Biochemist: The target is a DprA winged helix domain-containing protein from an Acidobacteriota bacterium: MPPEADVMRRPQANFDALLQRIRTDYVETPGLRLTLAQAQRLWDLDRNACLVVLAALVDDHFLRREPDGRYVRAESSAASGSVA

The starting nanobody, numbered sequentially, is: QVQLVESGGGSVQAGGSLRLSCAASGRSISEFIMAWFRQAPGKERENVAVIMAGGGRTYYAESVKGRFTISRDNAKNTVYLQMNSLKPEDTAVYYCAALDFRSRSSRGGDDFDYWGQGTQVTVSS

This is the structural model for those sequences.
């Protein structure tokens, strides 16, 4: 079985590629905290697409939703040490 | 508080180029995800380009990919949008915006936290 498709900006098989880009954004931007609307604007996604992506990342325990509605790296997926 | 002031807008013929600048004051642009948005008459404001704080990754709207380049100069505390191969469809007011990605504030509601006043770009055929 091949690895996930690395297809950028194509309508159907782009879901996995989009998830990987979003994971990269969170990894490379420590402390990133986004509301749904901010995520939509940042990644140029309509509301439903953005909800599906964020829900998938929460279900995978990569992200968690804070009480104020922001999405952040889950503690289990984030490094415990600081980077100066 | 950060203040954002756009400049560099104007009128240009189709096929031409413009470079927009967004000068920030008050805080370093390194603290923010920076972006350009635009709003054409009768249309909703749309994302044009984003530059991430960490790693420097960029994103572009499909309509501008390959023609526009977002960049930043931390020493000058300034973000740029280089716009090449301009089309009449690029006519809009362009806004610089900053997202304070470490803040727990609910400031700005559902949107980027700080916005400039906008600069007009007009592309004539």
């Amino acid at each position: 079985m091949p690895p996930e498709a690395d297809v950028m900006r194509r309508p159907q098989a782009n879901f996995d590629a989009l998830l990987q880009r979003i994971r990269t954004d969170y990894v490379e931007t420590p402390g990133l905290r986004l509301t749904l609307a901010q995520a939509q604007r940042l990644w140029d996604l309509d509301r439903n697409a953005c909800l599906v992506v964020l829900a998938a990342l929460v279900d995978d325990h990569f992200l968690r939703r804070e009480p104020d509605g922001r999405y952040v790296r889950a503690e289990s997926s984030a490094a415990s040490g600081s980077v100066a | 508080q950060v203040q954002l002031v756009e400049s560099g807008g104007g009128s240009v013929q189709a096929g031409g180029s413009l470079r927009l600048s967004c000068a920030a004051s008050g805080r370093s642009i390194s603290e923010f995800i920076m972006a350009w948005f635009r709003q054409a008459p009768g249309k909703e404001r749309e994302n044009v380009a984003v530059i991430m704080a960490g790693g420097g990754r960029t994103y572009y709207a499909e309509s501008v990919k390959g023609r526009f380049t977002i960049s930043r100069d931390n020493a000058k505390n300034t973000v740029y949008l280089q716009m090449n191969s301009l089309k009449p469809e690029d006519t809009a007011v362009y806004y610089c915006a900053a997202l304070d990605f470490r803040s727990r504030s609910s400031r700005g509601g559902d949107d980027f936290d700080y916005w400039g006043q906008g600069t007009q770009v007009t592309v004539s055929s």

Structural biologist: None of these binders has been made or assayed, so all structures and binding effects are predictions.

Biochemist: What does S103N/D111W do in the nanobody's CDR3?

Structural biologist: It gives a much poorer predicted binder. In the starting template, S103 makes a backbone hydrogen bond to the target's R33, while D111 makes one to Q38 and forms a salt bridge with R41. Tryptophan cannot supply that charge, though the variant has no reliable pose to inspect.

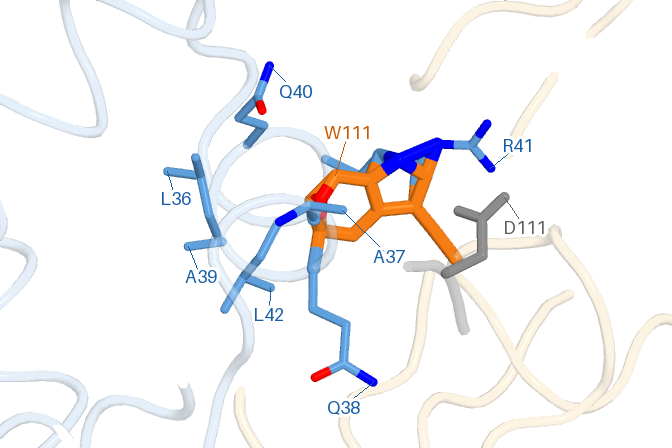
D111W near the target's Q38, R41 and L42, with the old side chain gray, the new one orange and target residues blue. These views use one predicted model apiece and draw its polar contacts as dashes; the text follows the consensus of the predictions, so the two can differ.

Biochemist: And S103W/D111T?

Structural biologist: This is also a far poorer predicted binder, with no dependable placement. Threonine is near aspartate in size but cannot pair ionically with the target's R41. The bulky tryptophan at 103 could contribute too.

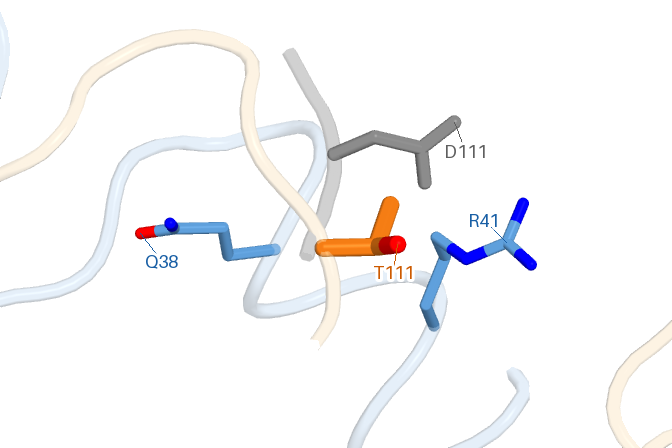
D111T beside the target's Q38 and R41.

Biochemist: What about Y59D/D113R, in CDR2 and CDR3?

Structural biologist: A much poorer predicted binder, and its pose is uncertain. Y59 lies against the target's R21, D25 and W43 and hydrogen-bonds to D25, whereas D113 only grazes Q38. Aspartate at 59 removes the ring and may repel D25.

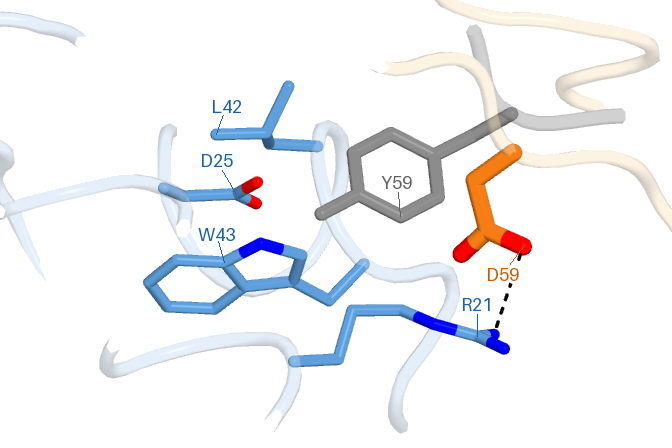
Y59D among the target's R21, D25, L42 and W43.

Biochemist: How does Y59N/D110G fare?

Structural biologist: It is a far poorer predicted binder. N59 hydrogen-bonds to the target's R21 and the backbone of L42 and W43, but loses D25. G110 gives up aspartate's packing on A37 and backbone bond with Q38, and the binder's D111 and F112 stop packing against R41. The new bonds apparently cannot compensate.

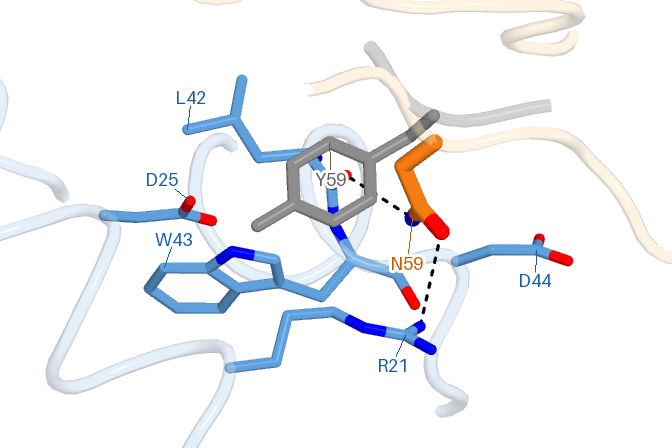
Y59N with the target's R21, D25, L42 and W43.

Biochemist: Next, I33L/M52T, in CDR1 and CDR2?

Structural biologist: That makes a much poorer predicted binder, without a trustworthy pose. The binder's I33 rests on the target's L42, and M52 on D25. Different branching at 33 or shorter reach at 52 might spoil the fit.

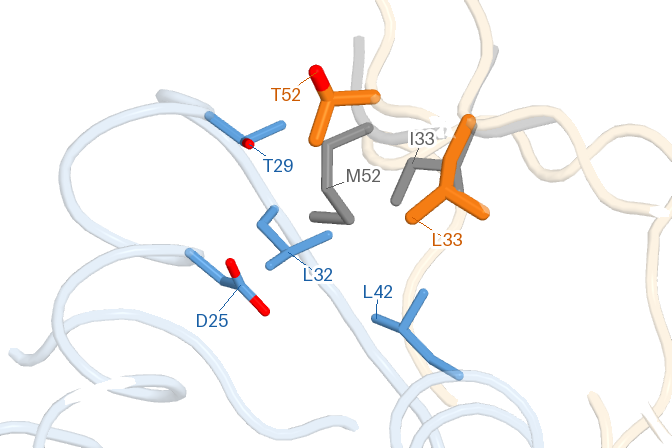
I33L/M52T overlaid on the template's pose, near the target's D25, T29, L32 and L42.

Biochemist: What happens with S103P/D111V?

Structural biologist: Again we get a far poorer predicted binder with no settled position. Proline restricts the backbone where S103 bonds to the target's R33, and valine removes the charge facing R41. Either could be responsible.

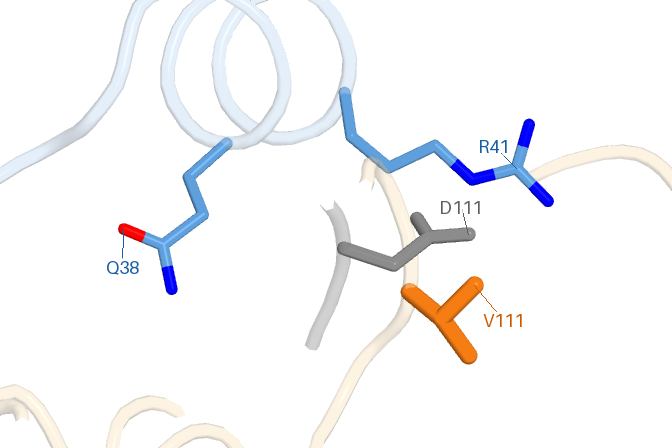
D111V next to the target's Q38 and R41.

Biochemist: And Y59G/D111N?

Structural biologist: It is a much poorer predicted binder, and cannot be placed reliably. Glycine strips away the ring lying on the target's R21 and W43. Asparagine keeps roughly aspartate's shape, but not its salt bridge to R41.

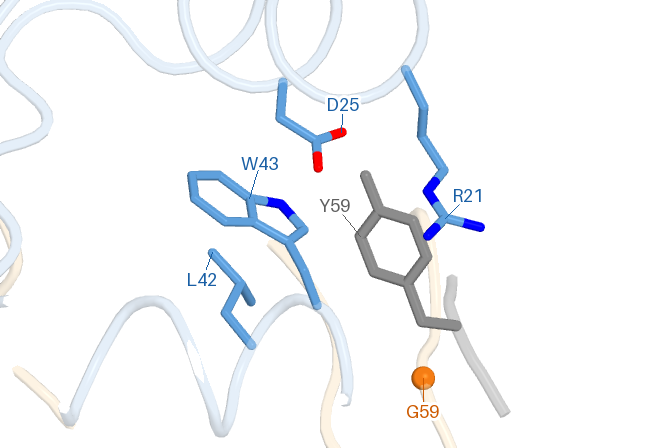
Y59G near the target's R21, D25 and W43.

Biochemist: What about A53K/Y59W, both in CDR2?

Structural biologist: This pair yields a far poorer predicted binder, with no credible pose. A53 has no consistent contact with the target, so the contacts say little about lysine there. Tryptophan stays aromatic but may fit less well between the target's R21 and D25.

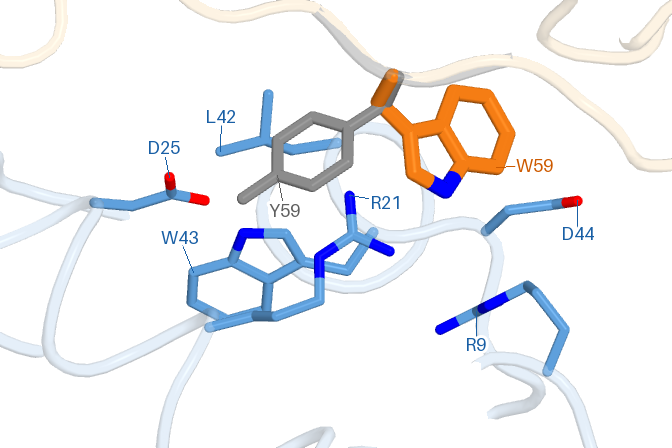
Y59W overlaid on the template's pose, near the target's R21, D25, W43 and D44.

Biochemist: Suppose the mutations are Y59W/F101L.

Structural biologist: The variant is a poorer predicted binder. W59 touches the target's R21 and D44 but loses tyrosine's hydrogen bond to D25. In CDR3, F101 covers the target's loop residues T29 and L32 and pairs backbones with R33; leucine keeps only T29, suggesting a ring fills this spot better.

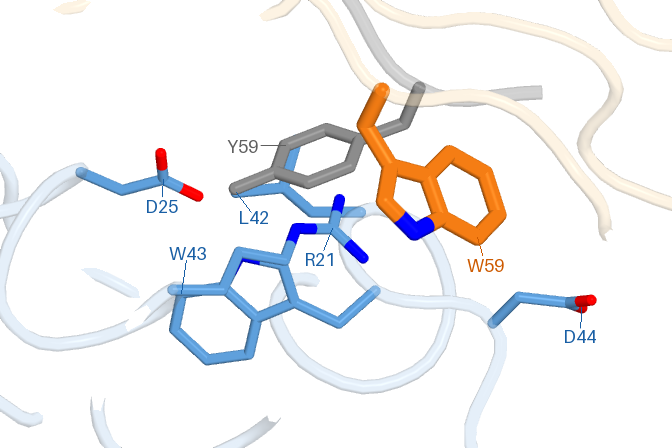
Y59W beside the target's R21, D25 and D44.

Biochemist: What does F101Y/D113N do?

Structural biologist: It produces a better predicted binder and becomes the template. Y101 preserves the contacts with the target's T29, L32 and R33, and N113 still just brushes Q38. The gains appear elsewhere: the binder's R102 packs against G31, while S106 and framework R45 make backbone hydrogen bonds to R70 and R41, respectively. The loop may sit better, but neither mutation can be credited alone.

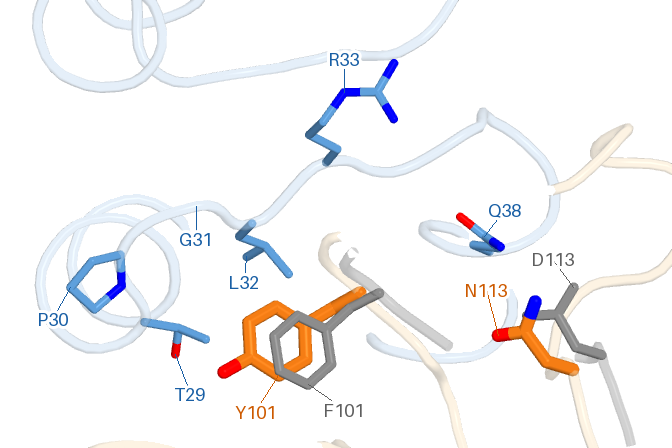
F101Y/D113N with the target's T29 to R33 loop and Q38.

Biochemist: On that template, how is Y59W/D111V?

Structural biologist: A far poorer predicted binder, lacking a well-defined pose. It removes both the hydroxyl that bonds to the target's D25 and the carboxylate that pairs with R41.

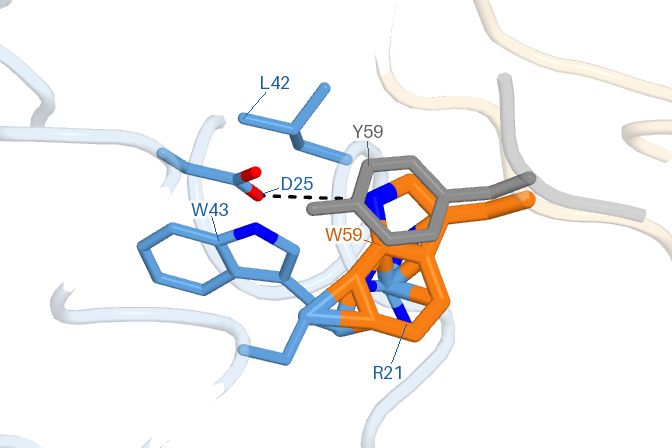
Y59W near the target's R21, D25 and W43.

Biochemist: And R57N/L99I?

Structural biologist: That is a much poorer predicted binder, with its placement unresolved. R57, in CDR2, forms salt bridges with the target's D25 and E28, and asparagine has neither the reach nor the charge. Isoleucine might also disturb the packing of CDR3's L99 against the target's Q38.

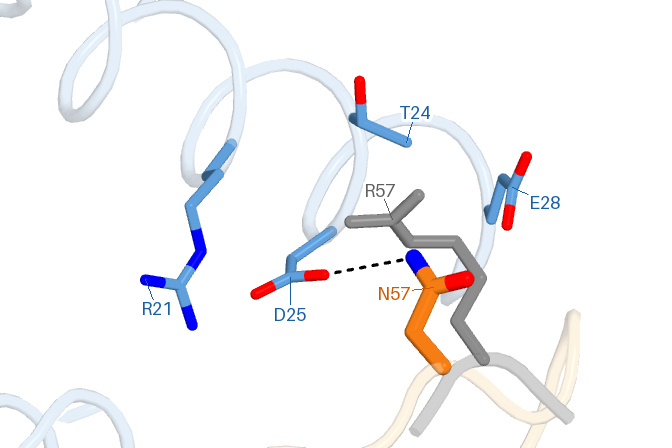
R57N by the target's R21, T24, D25 and E28.

Biochemist: What comes of Y59F/G108P?

Structural biologist: A better predicted binder, so both mutations join the template. F59 keeps its ring on the target's R21 while giving up D25, so that hydrogen bond seems dispensable here. G108 only skims T35, and P108 has no lasting contact, but the binder's S106 gains a hydrogen bond to Q38. Proline may steady CDR3, though the two effects are not separated.

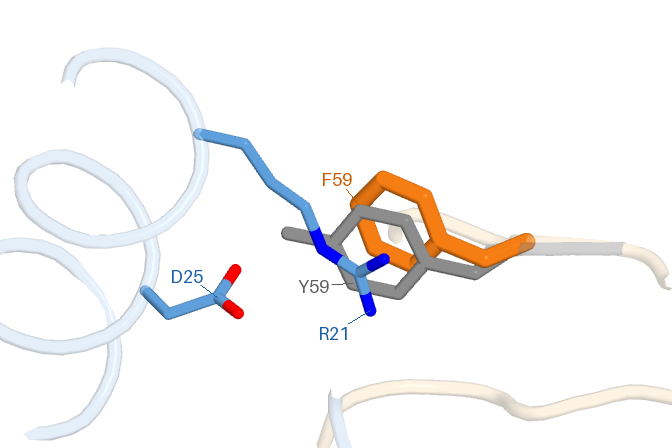
Y59F beside the target's R21 and D25.

Biochemist: How about I33L/R104I?

Structural biologist: It is a far poorer predicted binder, with no convincing pose. The binder's R104 lies against the target's R33, despite their like charges, and makes a backbone bond to R70. Isoleucine relieves the repulsion but may pack less well, and leucine could upset the contact with the target's L42.

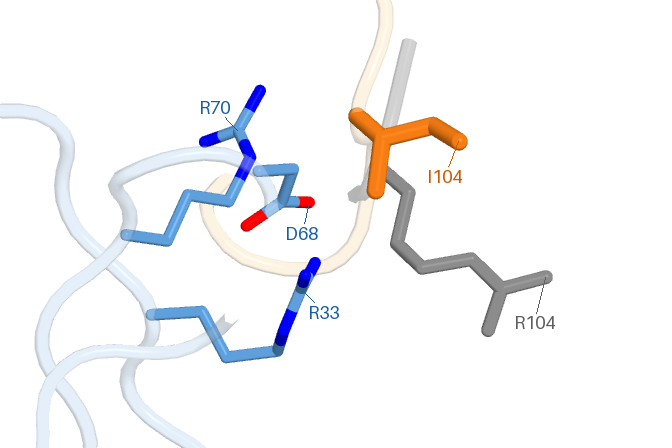
R104I near the target's R33, D68 and R70.

Biochemist: What does F59Y/D111V give?

Structural biologist: A much poorer predicted binder. Y59 regains its hydrogen bond to the target's D25. V111 packs against A37, Q38 and R41, but the salt bridge and backbone bond to Q38 are gone, as are the backbone bonds from the binder's R45 and S106. Nonpolar packing seems a weak substitute for aspartate, although the reversion at 59 may contribute.

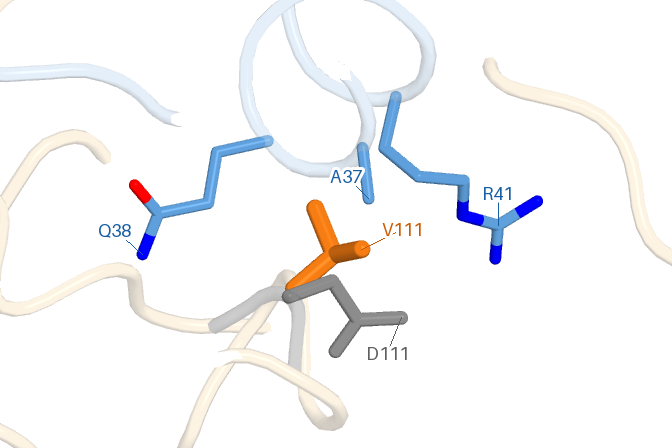
D111V against the target's A37, Q38 and R41.

Biochemist: And V50L/S105D, in CDR2 and CDR3?

Structural biologist: This too is a far poorer predicted binder. L50 still meets the target's L42, while D105 loses serine's faint contact with R70. The binder's R57 loses its E28 salt bridge, and F59 moves from R21 to D44. The larger leucine may be displacing CDR2.

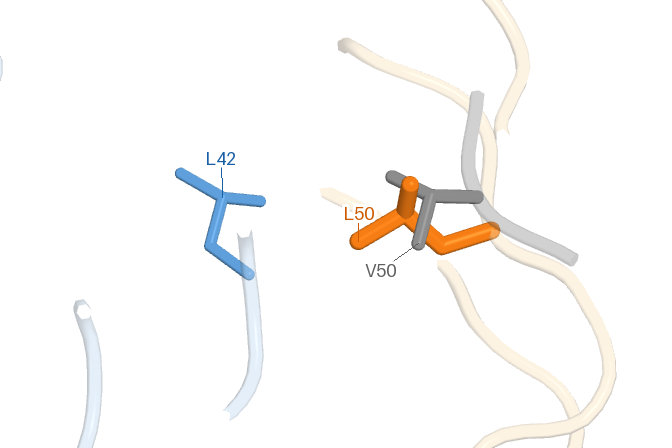
V50L against the target's L42.

Biochemist: What about R104E/D111Y?

Structural biologist: The result is a much poorer predicted binder. Glutamate might seem suited to the target's R33, yet it forms no salt bridge and loses the packing there, keeping only the backbone bond to R70. Y111 lies on A37 and R41 and still bonds to Q38, but offers no charge. The binder's S103 and R45 also lose their backbone bonds.

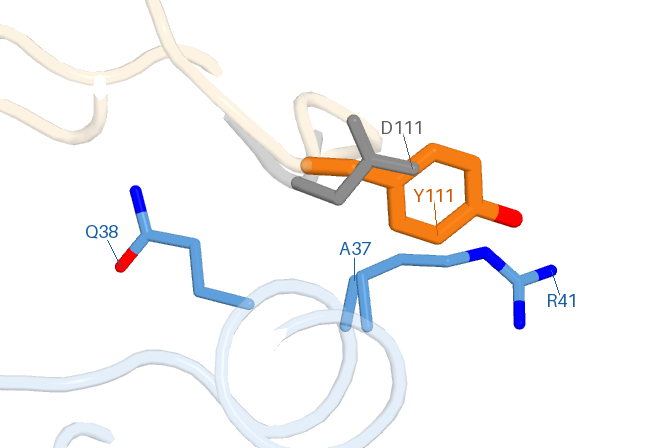
D111Y with the target's A37, Q38 and R41, the template overlaid on the variant's pose.

Biochemist: How does Y101N/G109R turn out?

Structural biologist: It is a poorer predicted binder. N101 keeps the target's T29 but loses L32 and the backbone pairing with R33, and the binder's R102 leaves G31. G109 is just within reach of A37, and arginine finds no steady partner. The losses at 101 match those with leucine, again pointing to the ring.

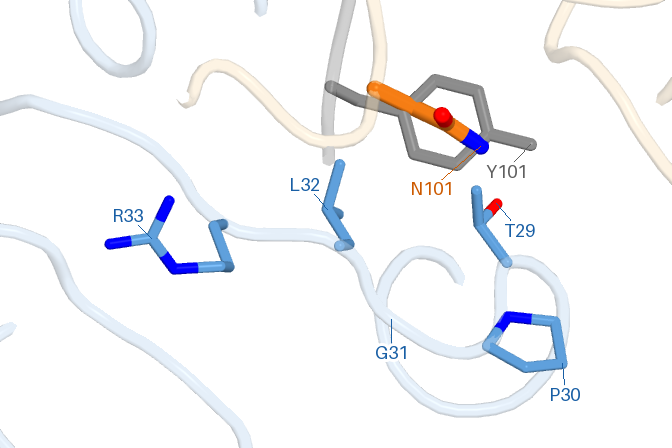
Y101N along the target's T29 to R33 loop.

Biochemist: Which design is best overall?

Structural biologist: The template carrying Y59F/F101Y/G108P/D113N, a far better predicted binder than the start, with a confidently modelled interface: QVQLVESGGGSVQAGGSLRLSCAASGRSISEFIMAWFRQAPGKERENVAVIMAGGGRTFYAESVKGRFTISRDNAKNTVYLQMNSLKPEDTAVYYCAALDYRSRSSRPGDDFNYWGQGTQVTVSS

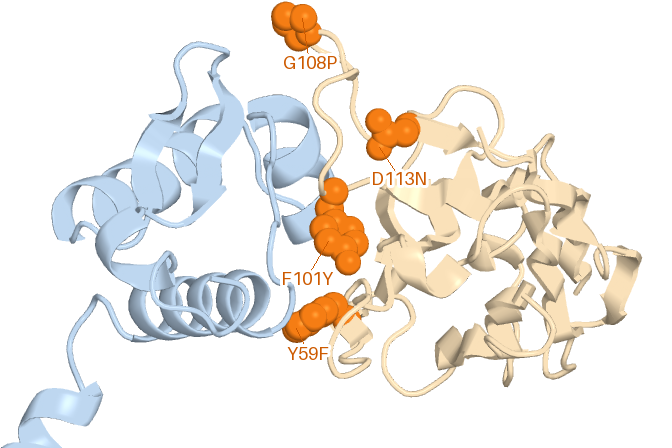
The final complex, with the target pale blue, the binder pale orange and the side chains that differ from the start as orange spheres.

Biochemist: So what does this target want from a binder?

Structural biologist: The predictions favor complementary charges on its helices: the binder's D111 facing R41, and R57 facing D25 and E28. They favor phenylalanine or tyrosine at 59 against the target's R21, and at 101 over T29 and L32. The binder's I33, V50 and F112 give the target's L42 a nonpolar seat, while CDR3 makes backbone hydrogen bonds with R33, Q38 and R70. Proline at 108 and asparagine at 113 fit in with little direct contact.

Every variant mutates two positions, so individual roles remain inferences. Still, the predictions argue against removing the charge at 111 or 57, putting tryptophan or a small residue at 59, losing the ring at 101, replacing R104, or reshaping the side chains around the target's L42.